# Substitutions in an antibody Fv directed at a DUF4177 protein

## The starting design and its pose

The starting design was an antibody Fv modelled against a DUF4177 domain-containing protein from Blastomonas.

Target sequence: MRIPDSRPYPVNATRGDYAVQWEYKLVTETLNADQLNEFGADGWELVMVVSPAHYVFHYFFKRGLRD

Starting design: VH: EVKLVESGGGLGQPGGSLRLSCATSGFTFEDHTMNWARQPPGKALEWLGFIRPKLIGETTEYSASVKGRFTISRDNSQGILYLQMNTLRAEDSATYYCARVGNNAIAYWGQGTSVTVSS VL: DVLMTQTPLSLPVSLGDQASISCRFSQSLLSEFGESYVEWYLQKSGQSPKLLIYKASNRFSGVPDRFSGSGSGTDFTLKISRVEAEDLGVYYCFQALLEDPTFGGGTKLEIK

A model of the two together, with the target as the first chain:
Amino acid sequence: MRIPDSRPYPVNATRGDYAVQWEYKLVTETLNADQLNEFGADGWELVMVVSPAHYVFHYFFKRGLRD
Amino acid sequence: EVKLVESGGGLGQPGGSLRLSCATSGFTFEDHTMNWARQPPGKALEWLGFIRPKLIGETTEYSASVKGRFTISRDNSQGILYLQMNTLRAEDSATYYCARVGNNAIAYWGQGTSVTVSS
Amino acid sequence: DVLMTQTPLSLPVSLGDQASISCRFSQSLLSEFGESYVEWYLQKSGQSPKLLIYKASNRFSGVPDRFSGSGSGTDFTLKISRVEAEDLGVYYCFQALLEDPTFGGGTKLEIK
């Protein structure tokens, strides 16, 4: 099954007191637990889920770029 | 193959109750939003409500036409969706459909079960 | 409440004709993310509805490419480029964005 295409957009943190650069991904299709775990295994942290319409869900993930 | 089979329709009395069931197979039931809709004879489709997946808390929403009278529930272990219809009215006479969301739309529909509320 | 108008109520055609069905709304169906949650369904006589189009313009799996959806905001159109006998029945538009999801009144596609 193909995970919906939402390419990450890196956001840099200030080096003085926070050393992690983040990339972000938006997924606009409903995900089940197995699919969420696949994202997790690939290093993505779920940040937020929103519902822009009835029975529609959008998922925001972040992942560190450091390694 | 996604399958949805409604049952429990029949003749009801005004002010009475009926409970409809929707037996499902061919997918992991607890992962999906499930809907009820109805169609009075010779009339347009009407959305009634839905119940969210287990992961999202199984919360429900209802159309104004049935809110407070109808209750949607799900048995995730058996893969069965329910519609409890209380305080029946003549205008509740319709074919009732259960349906599953796919592709952010109401993609899979059962064959329907007929409810007639005598007036 | 969203006012929703599906036209025409009846659309007589000959096989091979192009058919066009309209759905108009009193409020925009454009989400905050730029998506329109408008769906099109076909219900053949004695059958349950079948999904044709989701998010205004995407064909559902198995739907022939003679079906196309278009529009944004308040005006949406379903087109059938060459009507076949299997396309006859009642078409419904449906919106899922606003308070109560609602179906249009239906359009009966029938032979002249």

Binder residues are labelled HC (heavy chain) or LC (light chain) and numbered sequentially along each chain; unlabelled residues belong to the target. All structures were computed, and the effect of each substitution was inferred from prediction rather than measured.

The Fv surrounded the target loop running from Ser51 to Phe57. Tyr55 lay between the two chains, among HC Thr33, HC Phe50, HC Val101, HC Ile106, LC Phe94 and LC Ala96, while His54 met CDR-L3, HC Phe50 and HC Glu61. CDR-L1 reached the flanking strands, and the HC loops extended to Thr28 and Asn32.

## The surroundings of Pro52, His54 and Tyr55

HC I106W replaced a CDR-H3 isoleucine that rested against Tyr55. The binder's predicted grip on the target stayed about as it was, and the substitution was not retained. The tryptophan formed a hydrogen bond to Tyr55, but LC Glu39 lost its own bond to that residue and LC Phe94 lost contact with it, suggesting an even exchange.

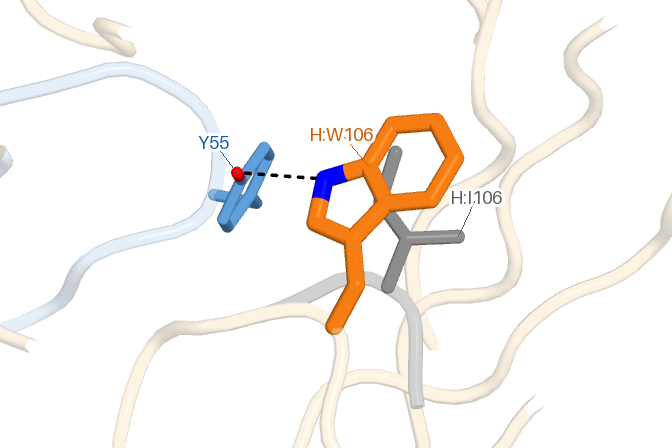
HC I106W is shown beside Tyr55, with the old side chain in gray, the new one in orange and the target in blue. Here and below, any dashes link polar atoms that lie close in one sampled model; the text goes by what most predictions agree on, which may be fewer bonds.

LC E99D shortened a CDR-L3 glutamate that only grazed His54. This moved computed binding essentially nowhere, and glutamate was kept. The aspartate made a backbone hydrogen bond to His54, which apparently added little at a histidine that already had several polar partners.

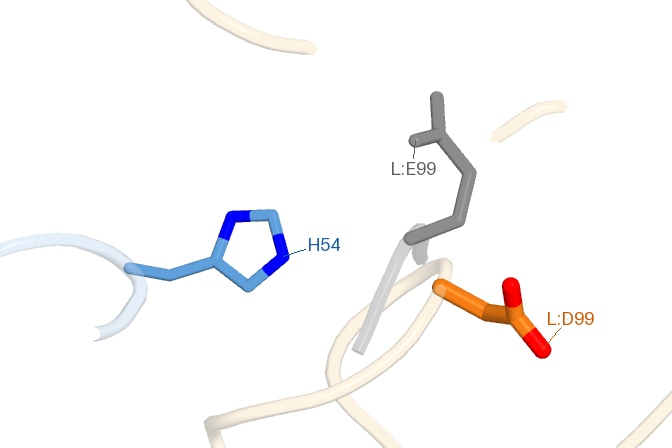
LC E99D is shown with His54.

LC S31Y put a large aromatic residue in CDR-L1, where serine had lain at the margin of Pro52. Compared with the starting design, the mutant was predicted to have reduced affinity. The tyrosine could not be placed reliably, so the contacts offered no explanation.

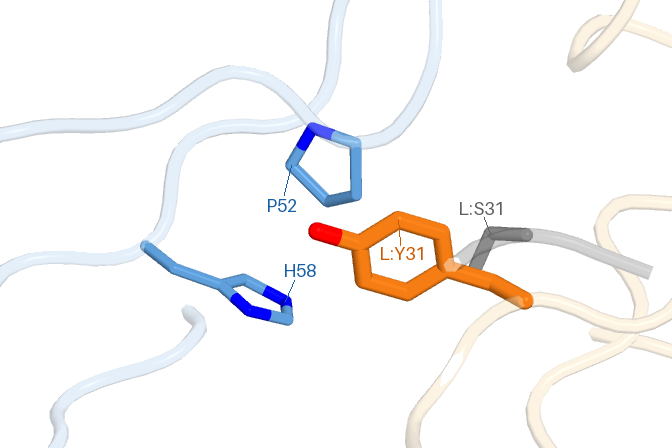
LC S31Y is shown with Pro52 and His58.

LC E39G removed a carboxylate that was hydrogen-bonded to Tyr55. The modelled hold on the target was little changed, and the starting design remained in use. Glycine made no persistent contact, and the bond from LC Glu35 to His58 also disappeared. These bonds may have yielded little net benefit, since polar groups must give up water to form them.

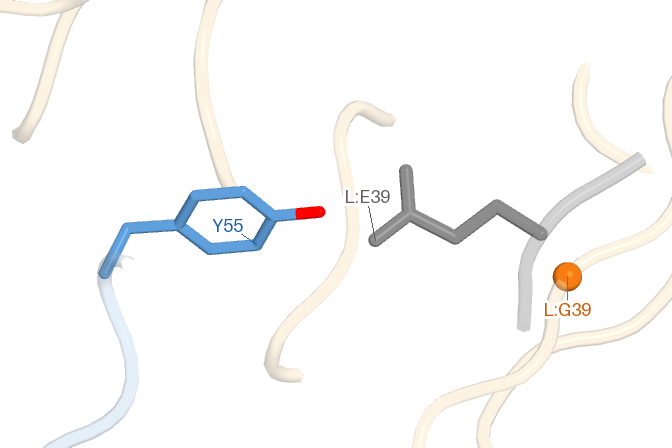
LC E39G is shown with Tyr55.

## The loop from Ala53 to Phe57

HC R52Y exchanged a CDR-H2 arginine that scarcely reached Phe57. It pushed predicted binding upward, and the mutant became the best design so far. The tyrosine lay against Tyr55 and Phe57 and hydrogen-bonded to the Tyr55 backbone. Elsewhere, LC Tyr37 gained contact with Pro52, while HC Ile106 and LC Phe94 lost contact with Tyr55. Aromatic packing combined with a backbone anchor probably outweighed those losses.

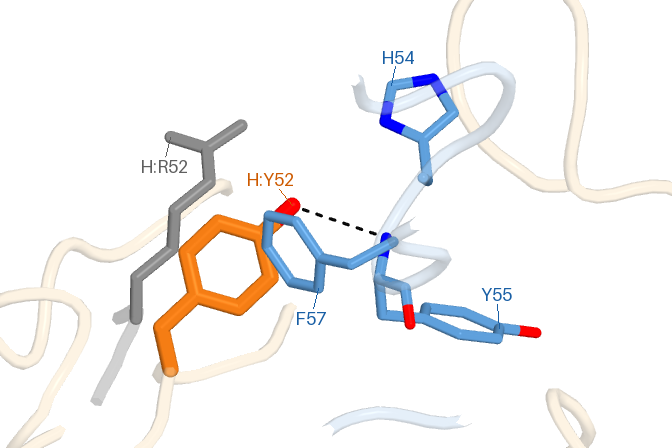
HC R52Y is shown with His54, Tyr55 and Phe57.

HC I56M and LC P101L were then added together; the isoleucine had touched Phe57 and the proline His54. Relative to the best design so far, the pair was predicted to enhance affinity, and both were carried forward. Methionine stayed on Phe57, whereas leucine spanned His54 and Tyr55. HC Ile106 returned to Tyr55, and the framework residue HC Glu61 lost its hydrogen bond to His54. Fuller nonpolar enclosure of the loop was a plausible cause, but neither substitution could be credited separately.

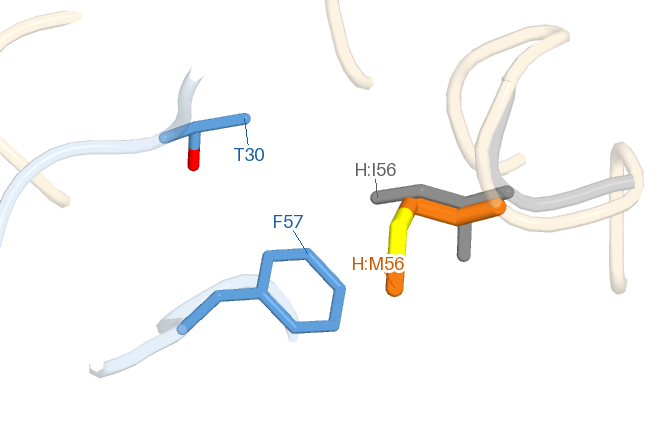
HC I56M is shown with Thr30 and Phe57.

LC Y37I removed a CDR-L1 ring that covered Ala53 and Val56. The predicted grip was thereby loosened. Isoleucine retained only the Ala53 contact, although LC Ser31 now met Pro52. The shorter, branched side chain seemed unable to span the nonpolar patch as tyrosine had.

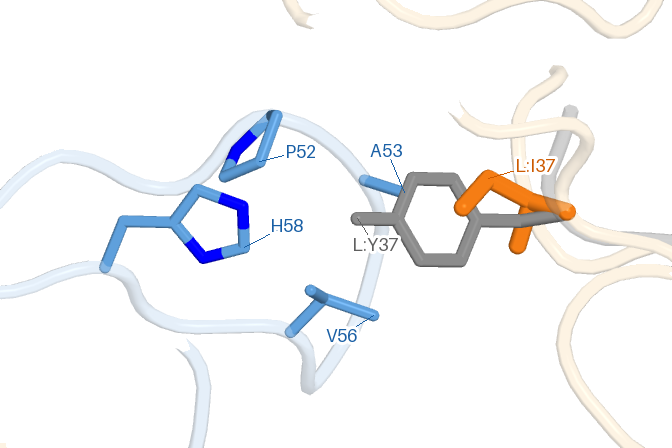
LC Y37I is shown with Pro52, Ala53, Val56 and His58.

HC Y52F deleted the hydroxyl from the tyrosine that contacted Tyr55 and Phe57 and bonded to the Tyr55 backbone. This drove computed binding downward. Phenylalanine kept both packing contacts but lacked the hydrogen bond, implying that the hydroxyl supplied part of the tyrosine's advantage.

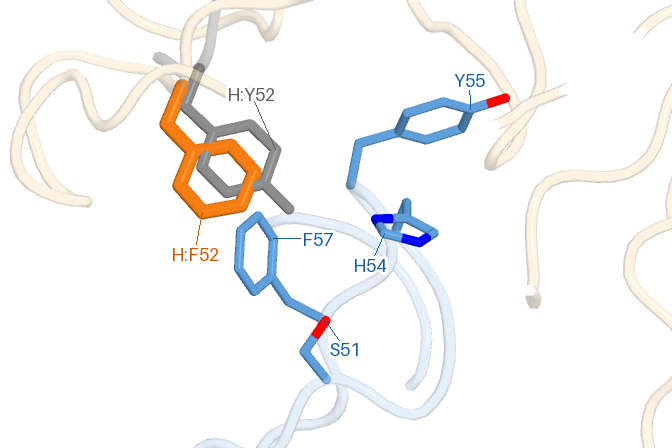
HC Y52F is shown with Ser51, His54, Tyr55 and Phe57.

LC E39K reversed the charge of the glutamate bonded to Tyr55. Against the best design so far, it was expected to roughly preserve affinity, and it was not adopted. Lysine made only marginal contact with Tyr55. Together with the glycine mutant, this suggested that neither the negative charge nor the hydrogen bond was essential.

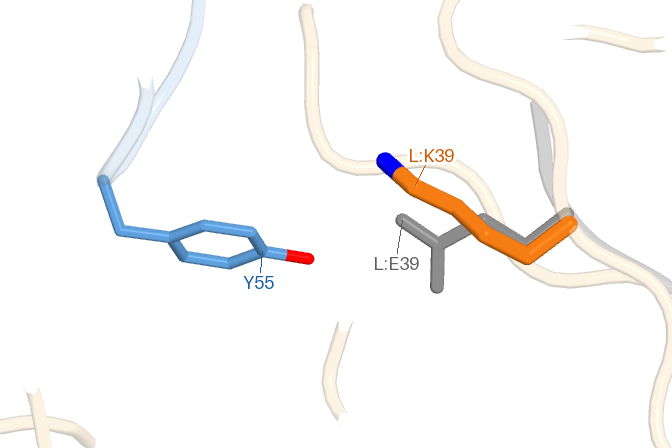
LC E39K is shown with Tyr55.

## The rim and the Tyr55 pocket

LC G34E added an acidic side chain to a CDR-L1 glycine that had no lasting contact with the target. The modelled hold stayed much the same, and glycine was kept. Glutamate likewise found no stable partner, probably remaining in solvent, although LC Glu99 gained a backbone hydrogen bond to His54.

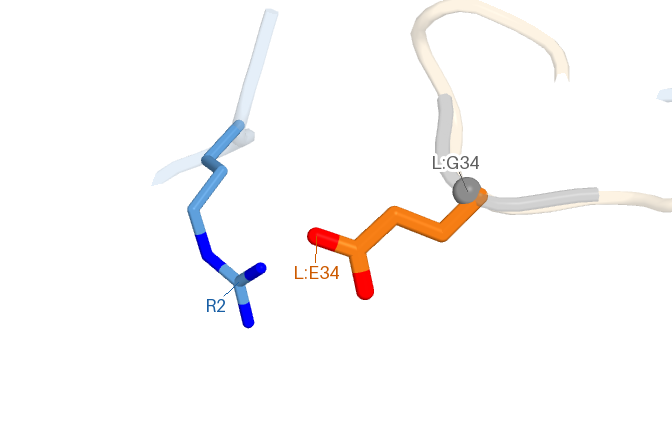
LC G34E is shown with Arg2.

HC D31H and HC V101M jointly replaced an aspartate that touched and hydrogen-bonded to Asn32 and a valine that lined the Tyr55 pocket. The pair sent predicted binding sharply downward. Both new residues kept those contacts, and HC Asn104 gained a hydrogen bond to Thr30, but HC Thr33 and HC Ile106 lost contact with Tyr55. The longer methionine may have disturbed the pocket, though its effect could not be separated from that of the histidine.

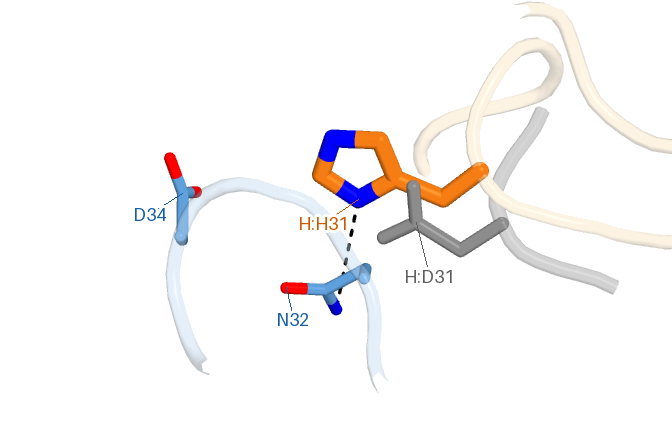
HC D31H is shown with Asn32 and Asp34.

HC V101F changed only the valine beside Tyr55. Compared with the best design so far, it was predicted to reduce affinity greatly. Phenylalanine still met Tyr55 and no other contact changed, so the contacts did not account for the loss. Both mutants at this position were nevertheless consistent with a space too tight for larger side chains.

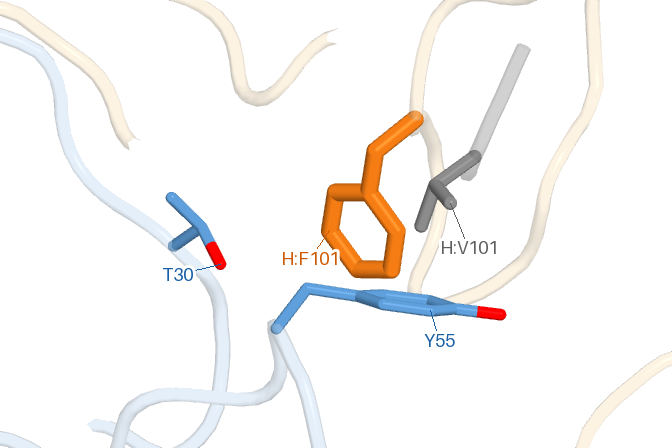
HC V101F is shown with Thr30 and Tyr55.

## The His54 side of the loop and the adjoining strands

LC L101F enlarged the CDR-L3 leucine that bridged His54 and Tyr55. The computed grip was severely weakened. Phenylalanine touched both residues, but the hydrogen bonds from HC Tyr52 to the Tyr55 backbone and from LC Ala96 to the His54 backbone were lost, as was the contact of HC Ile106 with Tyr55. The rigid ring probably displaced the target loop from its seat.

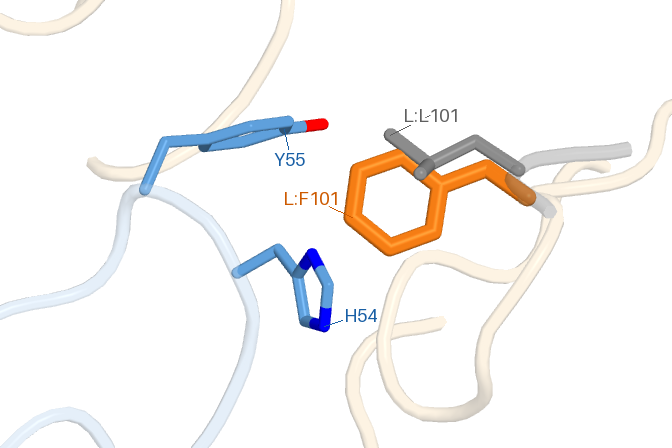
LC L101F is shown with His54 and Tyr55.

LC L101A instead truncated the same leucine next to His54 and Tyr55. This lowered predicted binding. Alanine hardly reached His54 and no longer met Tyr55, and HC Tyr52 again lost its hydrogen bond, while LC Glu99 gained a backbone bond to His54. Leucine thus appeared large enough to support the loop without crowding it.

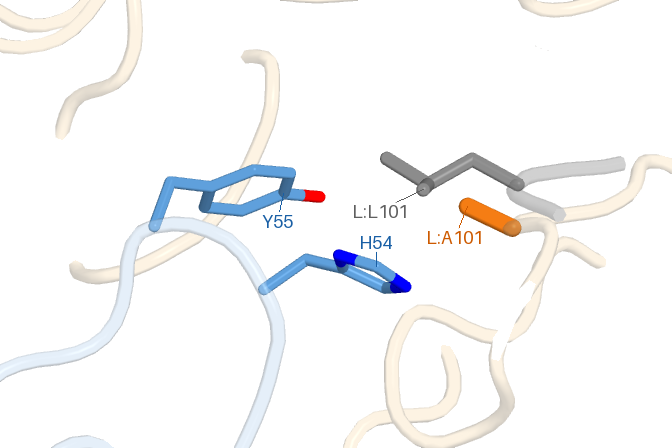
LC L101A is shown with His54 and Tyr55.

HC F50G and LC F33L removed two rings at once, the former lying against His54 and Tyr55 and the latter against Val50, Pro52, His58 and Phe60. The mutant was predicted to have lower affinity than the best design so far. Glycine made no sustained contact, leucine kept only His58, and HC Tyr52 lost its bond to the Tyr55 backbone. HC Glu61 now touched and hydrogen-bonded to His54, and LC Tyr37 bonded to His58. These gains apparently failed to replace the aromatic packing, but the share of each substitution was unresolved.

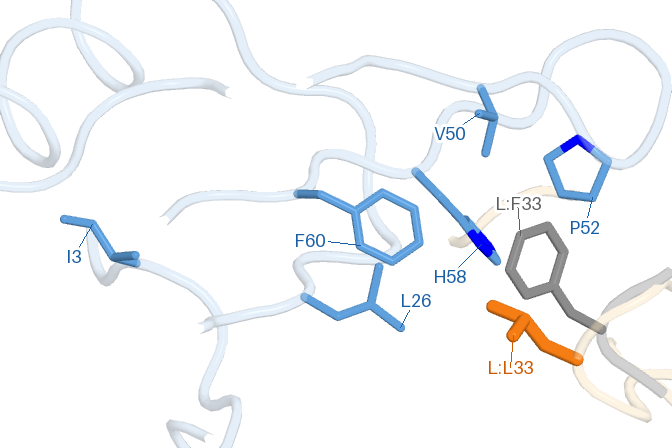
LC F33L is shown with target residues including Val50, Pro52, His58 and Phe60.

LC A96I enlarged a CDR-L3 alanine that touched Tyr55 and shared a backbone-to-backbone hydrogen bond with His54. The predicted grip was thereby tightened, and the substitution was retained. Isoleucine preserved both interactions and also reached Ala53, while LC Glu99 gained a backbone bond to His54. Because that bond had also appeared in mutants that did not improve, the added nonpolar packing was the likelier cause.

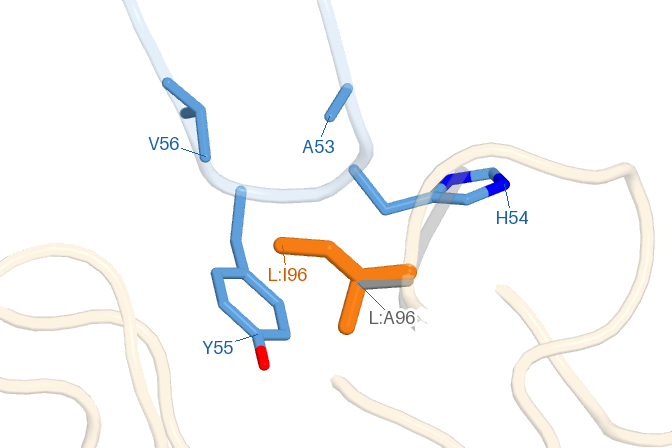
LC A96I is shown with Ala53, His54, Tyr55 and Val56.

## The interface as a whole

The best design overall combined HC R52Y, HC I56M, LC A96I and LC P101L. Its predicted binding was far better than that of the starting design, and its interface was modelled with confidence.

Final design: VH: EVKLVESGGGLGQPGGSLRLSCATSGFTFEDHTMNWARQPPGKALEWLGFIYPKLMGETTEYSASVKGRFTISRDNSQGILYLQMNTLRAEDSATYYCARVGNNAIAYWGQGTSVTVSS VL: DVLMTQTPLSLPVSLGDQASISCRFSQSLLSEFGESYVEWYLQKSGQSPKLLIYKASNRFSGVPDRFSGSGSGTDFTLKISRVEAEDLGVYYCFQILLEDLTFGGGTKLEIK

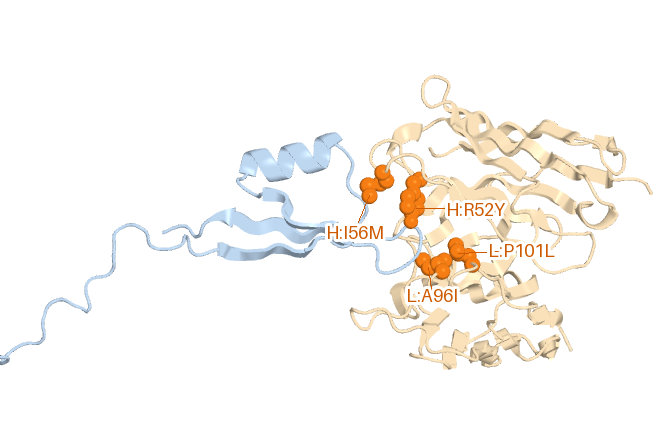
The final complex is shown with the target in pale blue, the binder in pale orange and the side chains that differ from the start as orange spheres.

For this target, the predictions favored a close, largely nonpolar enclosure of Ala53 to Phe57, secured by hydrogen bonds to the loop's backbone. They preferred tyrosine at HC 52 for both its ring and its hydroxyl, medium-sized aliphatic residues at LC 96 and LC 101, a compact valine at HC 101 and a broad aromatic side chain at LC 37. HC Phe50, LC Phe33 and HC Met56 were also supported, though only by paired substitutions.

Changing the charge at LC 34 or LC 39, shortening the acid at LC 99 and placing tryptophan at HC 106 brought no predicted benefit. The predictions argued against tyrosine at LC 31, trimming the side chains that covered the loop and, most strongly, excess bulk beside Tyr55 at HC 101 or LC 101.